Interviewer: The starting design is a 93-residue minibinder against the HTH-type transcriptional regulator SarZ from Bacteroidota.

Target: MKIEKEIKHNFSSPQQRALTNIIFTSNWVLNRIASALKPTNLSLQQFNVLSILYGQPDYTASVNLITDRLIDRMPNTSRLLNKLMEKGLIEKEKNSTDLRVVSIKLTKNGVILKKKARTIIDSILVNLTNEEANSLNEMLEKVRD

Starting design: SPPDSLELLFIAIVTDNARNFLVSKGAEKEFKKLAKDVEKARDKHDLDAVVKGLKDLKKLAKEVVDDDDDNNYYLFRQSYKLFKLFLGGDDDD

Predicted complex (target, then binder):
Amino acid sequence: MKIEKEIKHNFSSPQQRALTNIIFTSNWVLNRIASALKPTNLSLQQFNVLSILYGQPDYTASVNLITDRLIDRMPNTSRLLNKLMEKGLIEKEKNSTDLRVVSIKLTKNGVILKKKARTIIDSILVNLTNEEANSLNEMLEKVRD
Amino acid sequence: SPPDSLELLFIAIVTDNARNFLVSKGAEKEFKKLAKDVEKARDKHDLDAVVKGLKDLKKLAKEVVDDDDDNNYYLFRQSYKLFKLFLGGDDDD
Repeated sequence: MKIEKEIKHNFSSPQQRALTNIIFTSNWVLNRIASALKPTNLSLQQFNVLSILYGQPDYTASVNLITDRLIDRMPNTSRLLNKLMEKGLIEKEKNSTDLRVVSIKLTKNGVILKKKARTIIDSILVNLTNEEANSLNEMLEKVRD
Repeated sequence: SPPDSLELLFIAIVTDNARNFLVSKGAEKEFKKLAKDVEKARDKHDLDAVVKGLKDLKKLAKEVVDDDDDNNYYLFRQSYKLFKLFLGGDDDD
């Protein structure tokens, strides 16, 4: 559906239309991801934590690294991590050099669920060819120049 | 003065996210009533009434939420924060 119908507005310039489309499409994609993740029982922030850890050596990171990389600027990181531990998806590790440092590591089930959730999300974006996605990435990066 | 495209965009996004969450909690009738007030205010270019209507949607969402980690609730809260930021308003929890 075209953006003019979605917000009941006609644009005076293609640049204003493009800006509106970027913001609208971002929200649309986030809603699609949220709906698709329902069978995993993961919140978007829980998935974000799993993704951060998955990208780290040995799937391990400090609490500070996780907090700094979370998309949502003001999350309750302790509550979020406790819920993931209750689900058996992460575990705490004490740093052997400094026992005051707490590290967080993905469990086997955490790795499995992160991979499953990633597969689900990848299937949402089937409407773009590789060439179309590459072109879109270049244009989006140009917007941020 | 008529609202600009960004105001209309965020009214649409916040209302849509509120619908997704409130319908998921069985509050569709309550949503439709409040959303109609927002739509009427928007069509009259009455931004103060739009802000009030969206605040009423936030109040309803807070009344029915049973899991702060609910993804639809999270997306509604995030879009409401962005709407308030663009208008220069305060952040009411």

How does the binder sit?

Designer: Its helix 1 lays L9 and I13 against target I23 and F24, while binder N17 and N20 hydrogen-bond to target N31. From helix 4, N71, Y74 and L75 gather around target L44. These structures, and every verdict on binding, are computed rather than measured.

Interviewer: Each variant is compared with its parent, the best design so far. Does A12->K with L82->R gain or lose affinity?

Designer: It gains a great deal of predicted affinity and becomes the parent. In helix 1, A12 only grazes target E6 and I7. K12 lies against both, reaches target F24 and forms a salt bridge with E6. R82, in helix 4, just brushes target D72. The lysine looks the likelier contributor, but the changes come together.

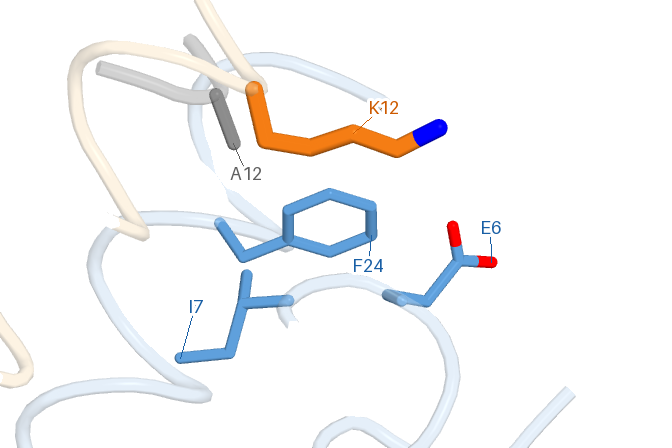
A12->K beside target E6, I7 and F24, with the old side chain gray, the new one orange and target residues blue. Each close-up shows one of several predicted models, with close polar atoms joined by dashes; some don't hold up in repeat predictions, and the text doesn't count them.

Interviewer: Does N71->V with Y74->N outperform the parent?

Designer: No, it is predicted to underperform badly. In the parent, N71 hydrogen-bonds to the backbone of target L42 and L44, and Y74 to target D72. Valine's side chain cannot hydrogen-bond, and asparagine lacks tyrosine's reach. That may explain the loss, though the variant cannot be placed reliably.

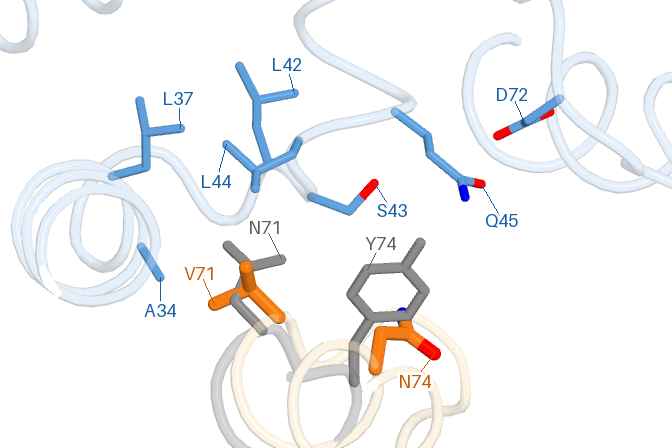
N71->V and Y74->N near target L42, L44, Q45 and D72.

Interviewer: Does it bind better with Y74->R and R82->Y?

Designer: No, predicted binding is far worse. R74 keeps target Q45 but loses L44 and D72, and binder L75 also leaves L44. Y82 finds no lasting contact. Binder D67 gains a salt bridge to target K83, apparently too little to offset the thinner packing.

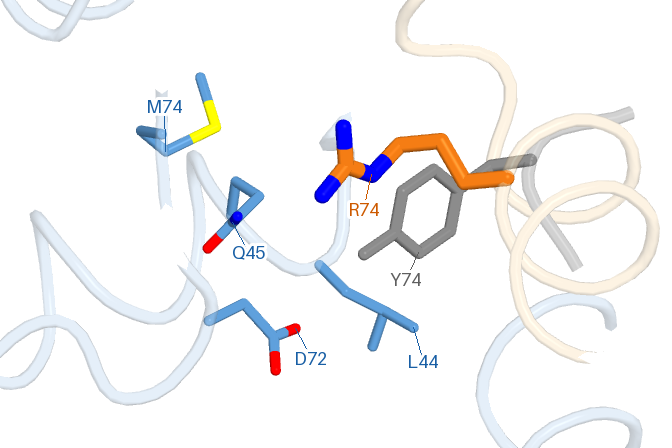
Y74->R near target L44, Q45, D72 and M74.

Interviewer: Does P3->L reduce the binder's hold?

Designer: No, the modelled hold becomes firmer, and this is the new parent. P3, in a loop, skims target H9, whereas L3 has no stable partner, and binder Y74 loses its packing against target D72. The contacts do not explain the gain.

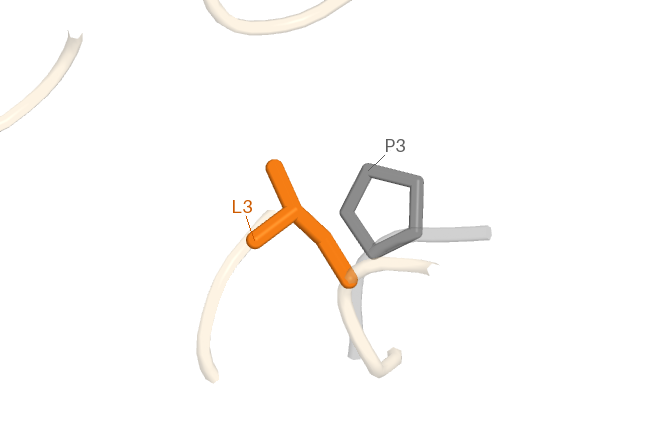
P3->L, with no target residue close enough to draw.

Interviewer: Does Y74->T with L75->W gain or lose affinity?

Designer: It loses predicted affinity heavily, and no dependable bound arrangement emerges. The parent's L75 fits against target L30, N31 and L44. Tryptophan may be too bulky there, while threonine removes the neighbouring ring that covers target L44 and Q45. Either could be responsible.

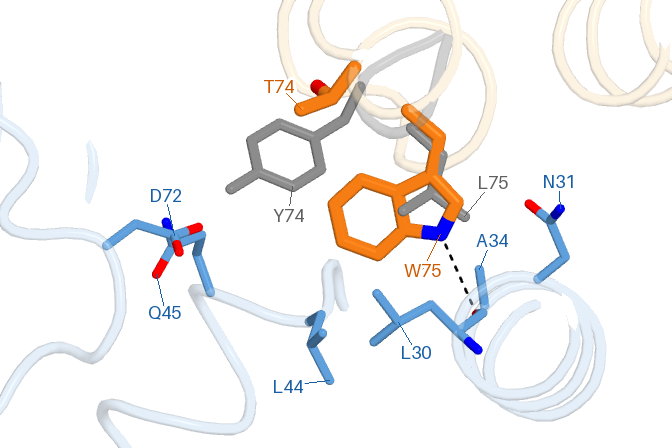
L75->W and Y74->T near target L30, N31, L44 and Q45.

Interviewer: Does D16->A outperform the parent?

Designer: No, it is predicted to underperform. D16, in helix 1, sits near the like charge of target E6, and A16 makes no persistent contact. Removing a repulsion would ordinarily help, so the contacts leave this loss unexplained.

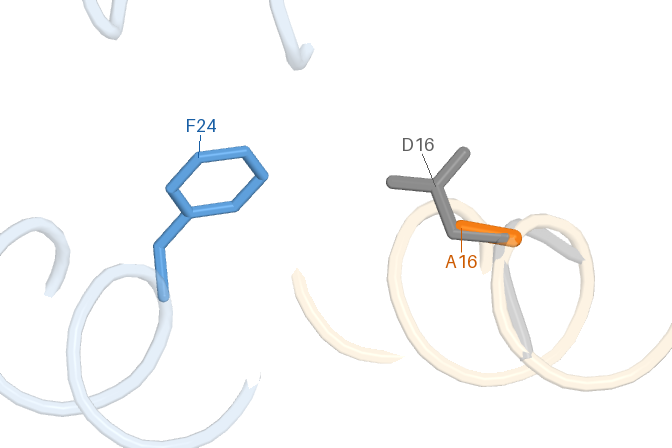
D16->A near target F24.

Interviewer: Is binding better with L9->V and A27->V?

Designer: Yes, predicted binding is better, and both changes carry forward. V9 keeps leucine's contacts with target T20, I23 and F24 and adds I7. Binder F10 settles against target I23, although binder S5 loses target H9 and its hydrogen bond to Q16. The compact valine may seat helix 1 more snugly. Loop position 27 has no regular contact before or after, but could contribute indirectly.

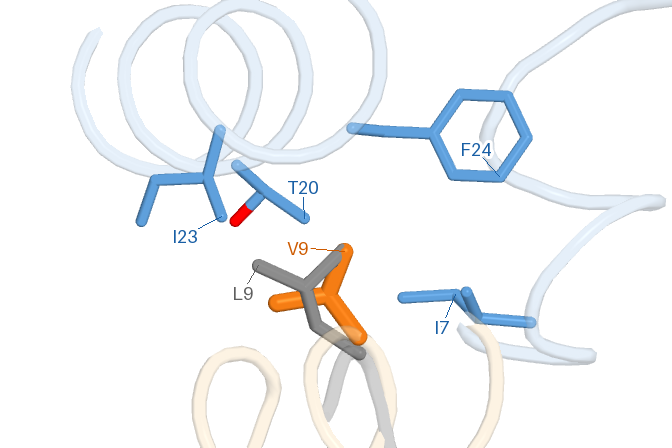
L9->V among target I7, T20, I23 and F24.

Interviewer: Do S5->L and K12->W weaken the hold?

Designer: Yes, the computed hold is greatly reduced. In helix 1, L5 adds target H9 to serine's partners, F11 and Q16. W12 hydrogen-bonds to the backbone of target E6 but gives up the salt bridge. Binder L8, V9 and F10 all lose some packing, suggesting that the added bulk unsettles the helix.

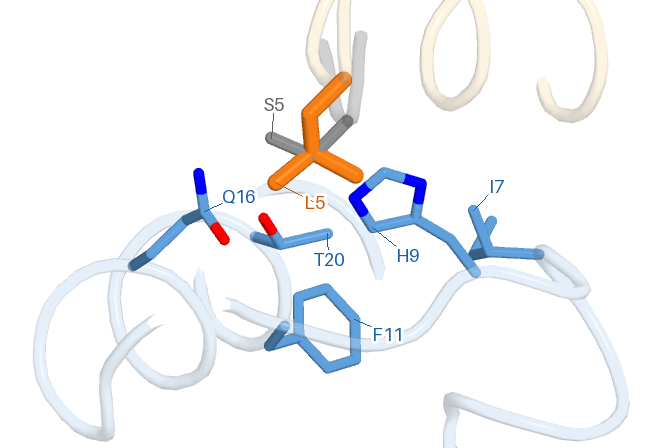
S5->L near target H9, F11 and Q16.

Interviewer: Does I13->V with R82->H gain or lose affinity?

Designer: Neither; predicted affinity is conserved, and the parent stays. V13 keeps target N27 but no longer reaches I23 or F24, and H82 loses arginine's faint touch on target D72. Those particular contacts seem dispensable.

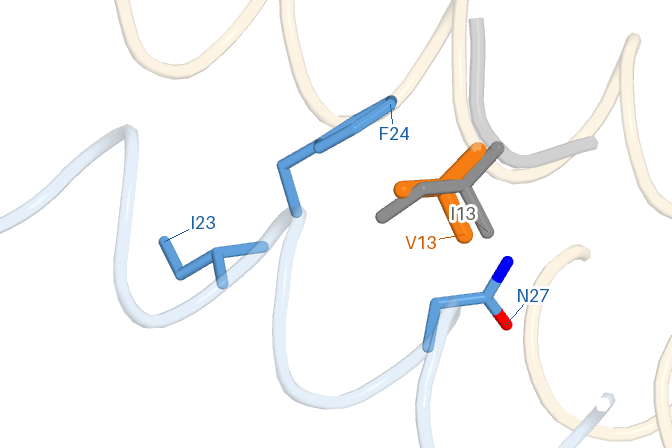
I13->V beside target I23, F24 and N27.

Interviewer: Does S5->A with L6->K outperform the parent?

Designer: No, they are predicted to perform alike. A5 rests on target F11 and Q16 just as serine does. Its neighbour L6 hardly meets target L19 and I23, so there is probably little to lose when K6 fails to engage them.

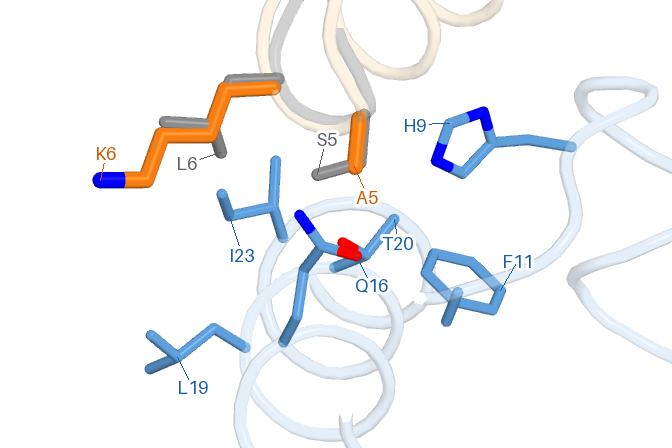
S5->A and L6->K near target F11, Q16, L19 and I23.

Interviewer: Does it bind better with V9->M and Y74->R?

Designer: No, far worse in the prediction. M9 loses target F24, and binder F10 leaves target I23. R74 hydrogen-bonds to target Q45, but target L44 and D72 are abandoned, with binder L75 again slipping off L44. Both helices lose packing, so the blame may be shared.

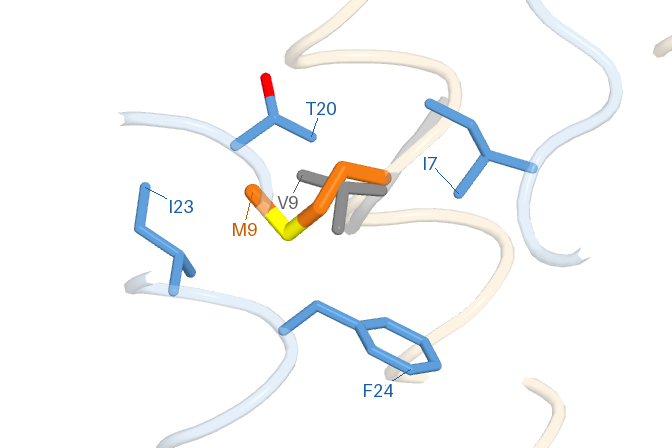
V9->M among target I7, T20, I23 and F24.

Interviewer: Does N20->Y loosen the hold?

Designer: No, the expected hold is about the same, so N20 stays. This helix 1 position trades a hydrogen bond to target N31 for packing against it, seemingly an even exchange.

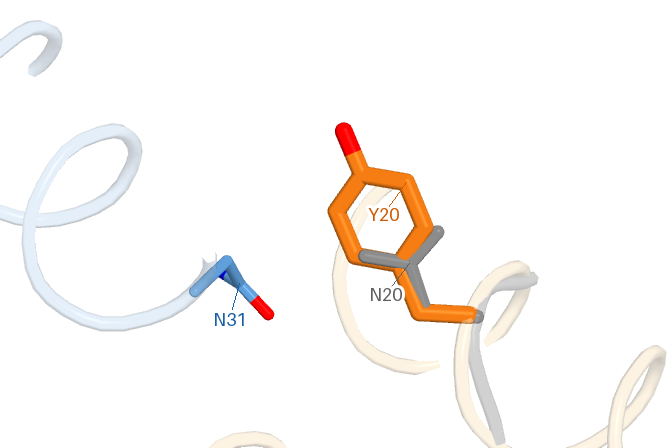
N20->Y beside target N31.

Interviewer: Does L6->I with N71->F gain or lose affinity?

Designer: It loses much of its predicted affinity. I6 now rests on target L19. F71 keeps target A34, S43 and L44 and adds I33, but cannot make asparagine's bonds to the target backbone. Binder F10 and L75 also lose packing. Extra hydrophobic surface appears a poor substitute for those bonds, though neither change is isolated.

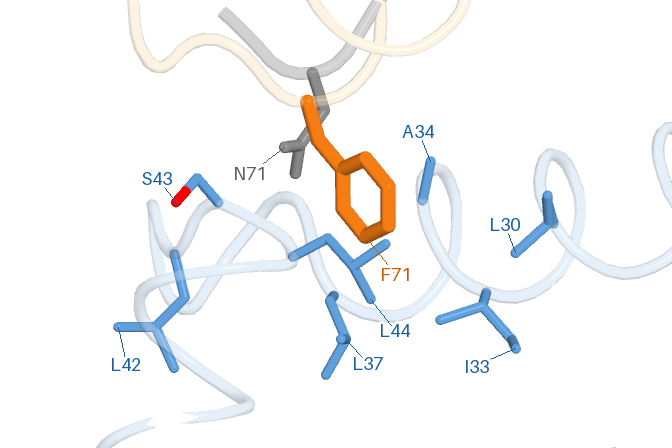
N71->F near target I33, A34, L42, S43 and L44.

Interviewer: Does S5->Y with Y74->T outperform the parent?

Designer: No, it is expected to underperform. Y5 adds target H9 and L19, and binder D67 pairs with target K83, but T74 loses all of tyrosine's contacts. Threonine is probably too short to reach target L44, Q45 and D72.

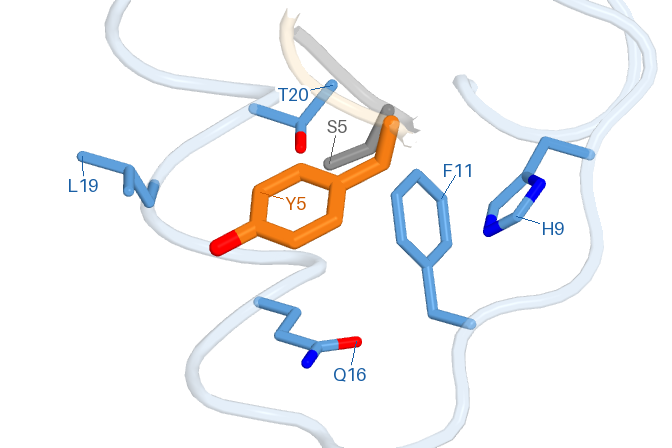
S5->Y near target H9, F11, Q16 and L19.

Interviewer: Is binding better with D16->Y and D69->Y?

Designer: No, modelled binding is worse. Y16 removes the like charge near target E6 and leans on target N31. In a loop, Y69 meets target S43 and L80 but forfeits aspartate's salt bridge with target K83. That may matter, although replacing binder D16 with alanine also hurts on its own.

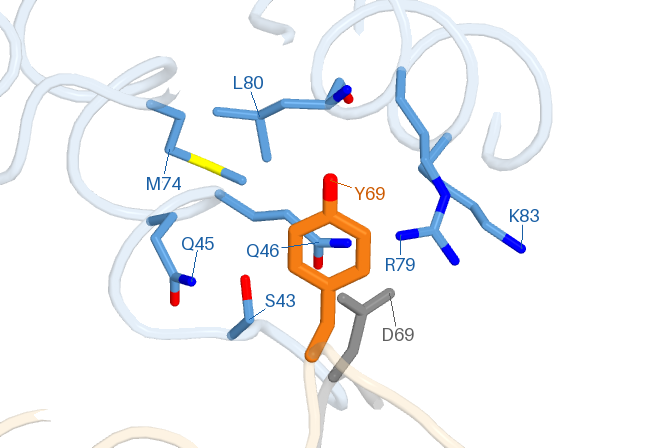
D69->Y near target S43, L80 and K83.

Interviewer: Do K12->R and D69->S reduce the hold?

Designer: Yes, the predicted hold is reduced. R12 preserves lysine's packing and its salt bridge to target E6, adding a bond to that residue's backbone. S69 loses target K83 and only brushes S43 and Q46, making the missing charge pair the likelier cause.

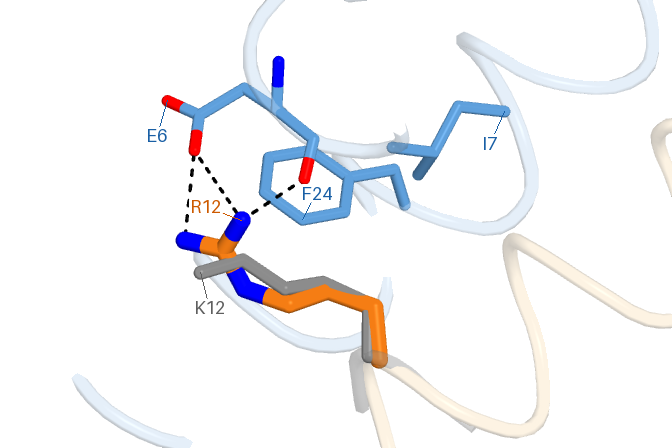
K12->R beside target E6, I7 and F24.

Interviewer: Which design is best overall?

Designer: The one carrying P3->L, L9->V, A12->K, A27->V and L82->R. It is predicted to bind far better than the start, with a confidently modelled interface.

Its sequence: SPLDSLELVFIKIVTDNARNFLVSKGVEKEFKKLAKDVEKARDKHDLDAVVKGLKDLKKLAKEVVDDDDDNNYYLFRQSYKRFKLFLGGDDDD

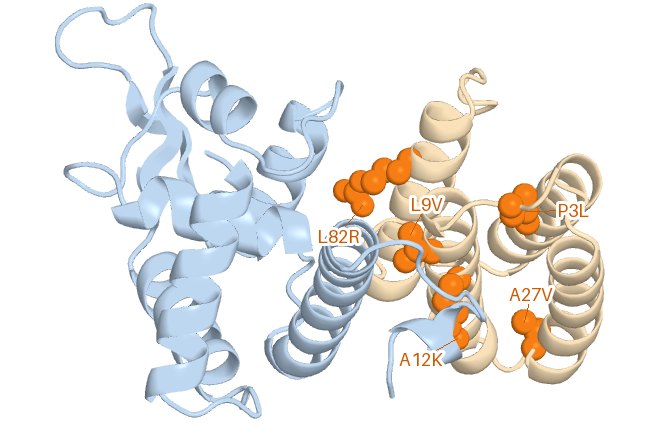
The final complex, with the target pale blue, the binder pale orange and side chains that differ from the start as orange spheres.

Interviewer: What does this target want from a binder?

Designer: On binder helix 1, the predictions favor a compact hydrophobic residue at 9, against target I7, T20, I23 and F24, and a long positive side chain at 12 to pair with target E6. They also favor keeping binder D16, for unclear reasons. On helix 4, they favor asparagine at 71 to bond with the target backbone, and tyrosine at 74 with leucine at 75 to cover target L44. Nearby, an acidic residue at binder position 69 suits target K83.

Most of this is inferred from paired changes. The binder appears to tolerate A5, K6, V13, Y20 and H82. The predictions argue against adding bulk at 5 and 12 together, making 71 hydrophobic, replacing the tyrosine at 74 or removing the charge at 69.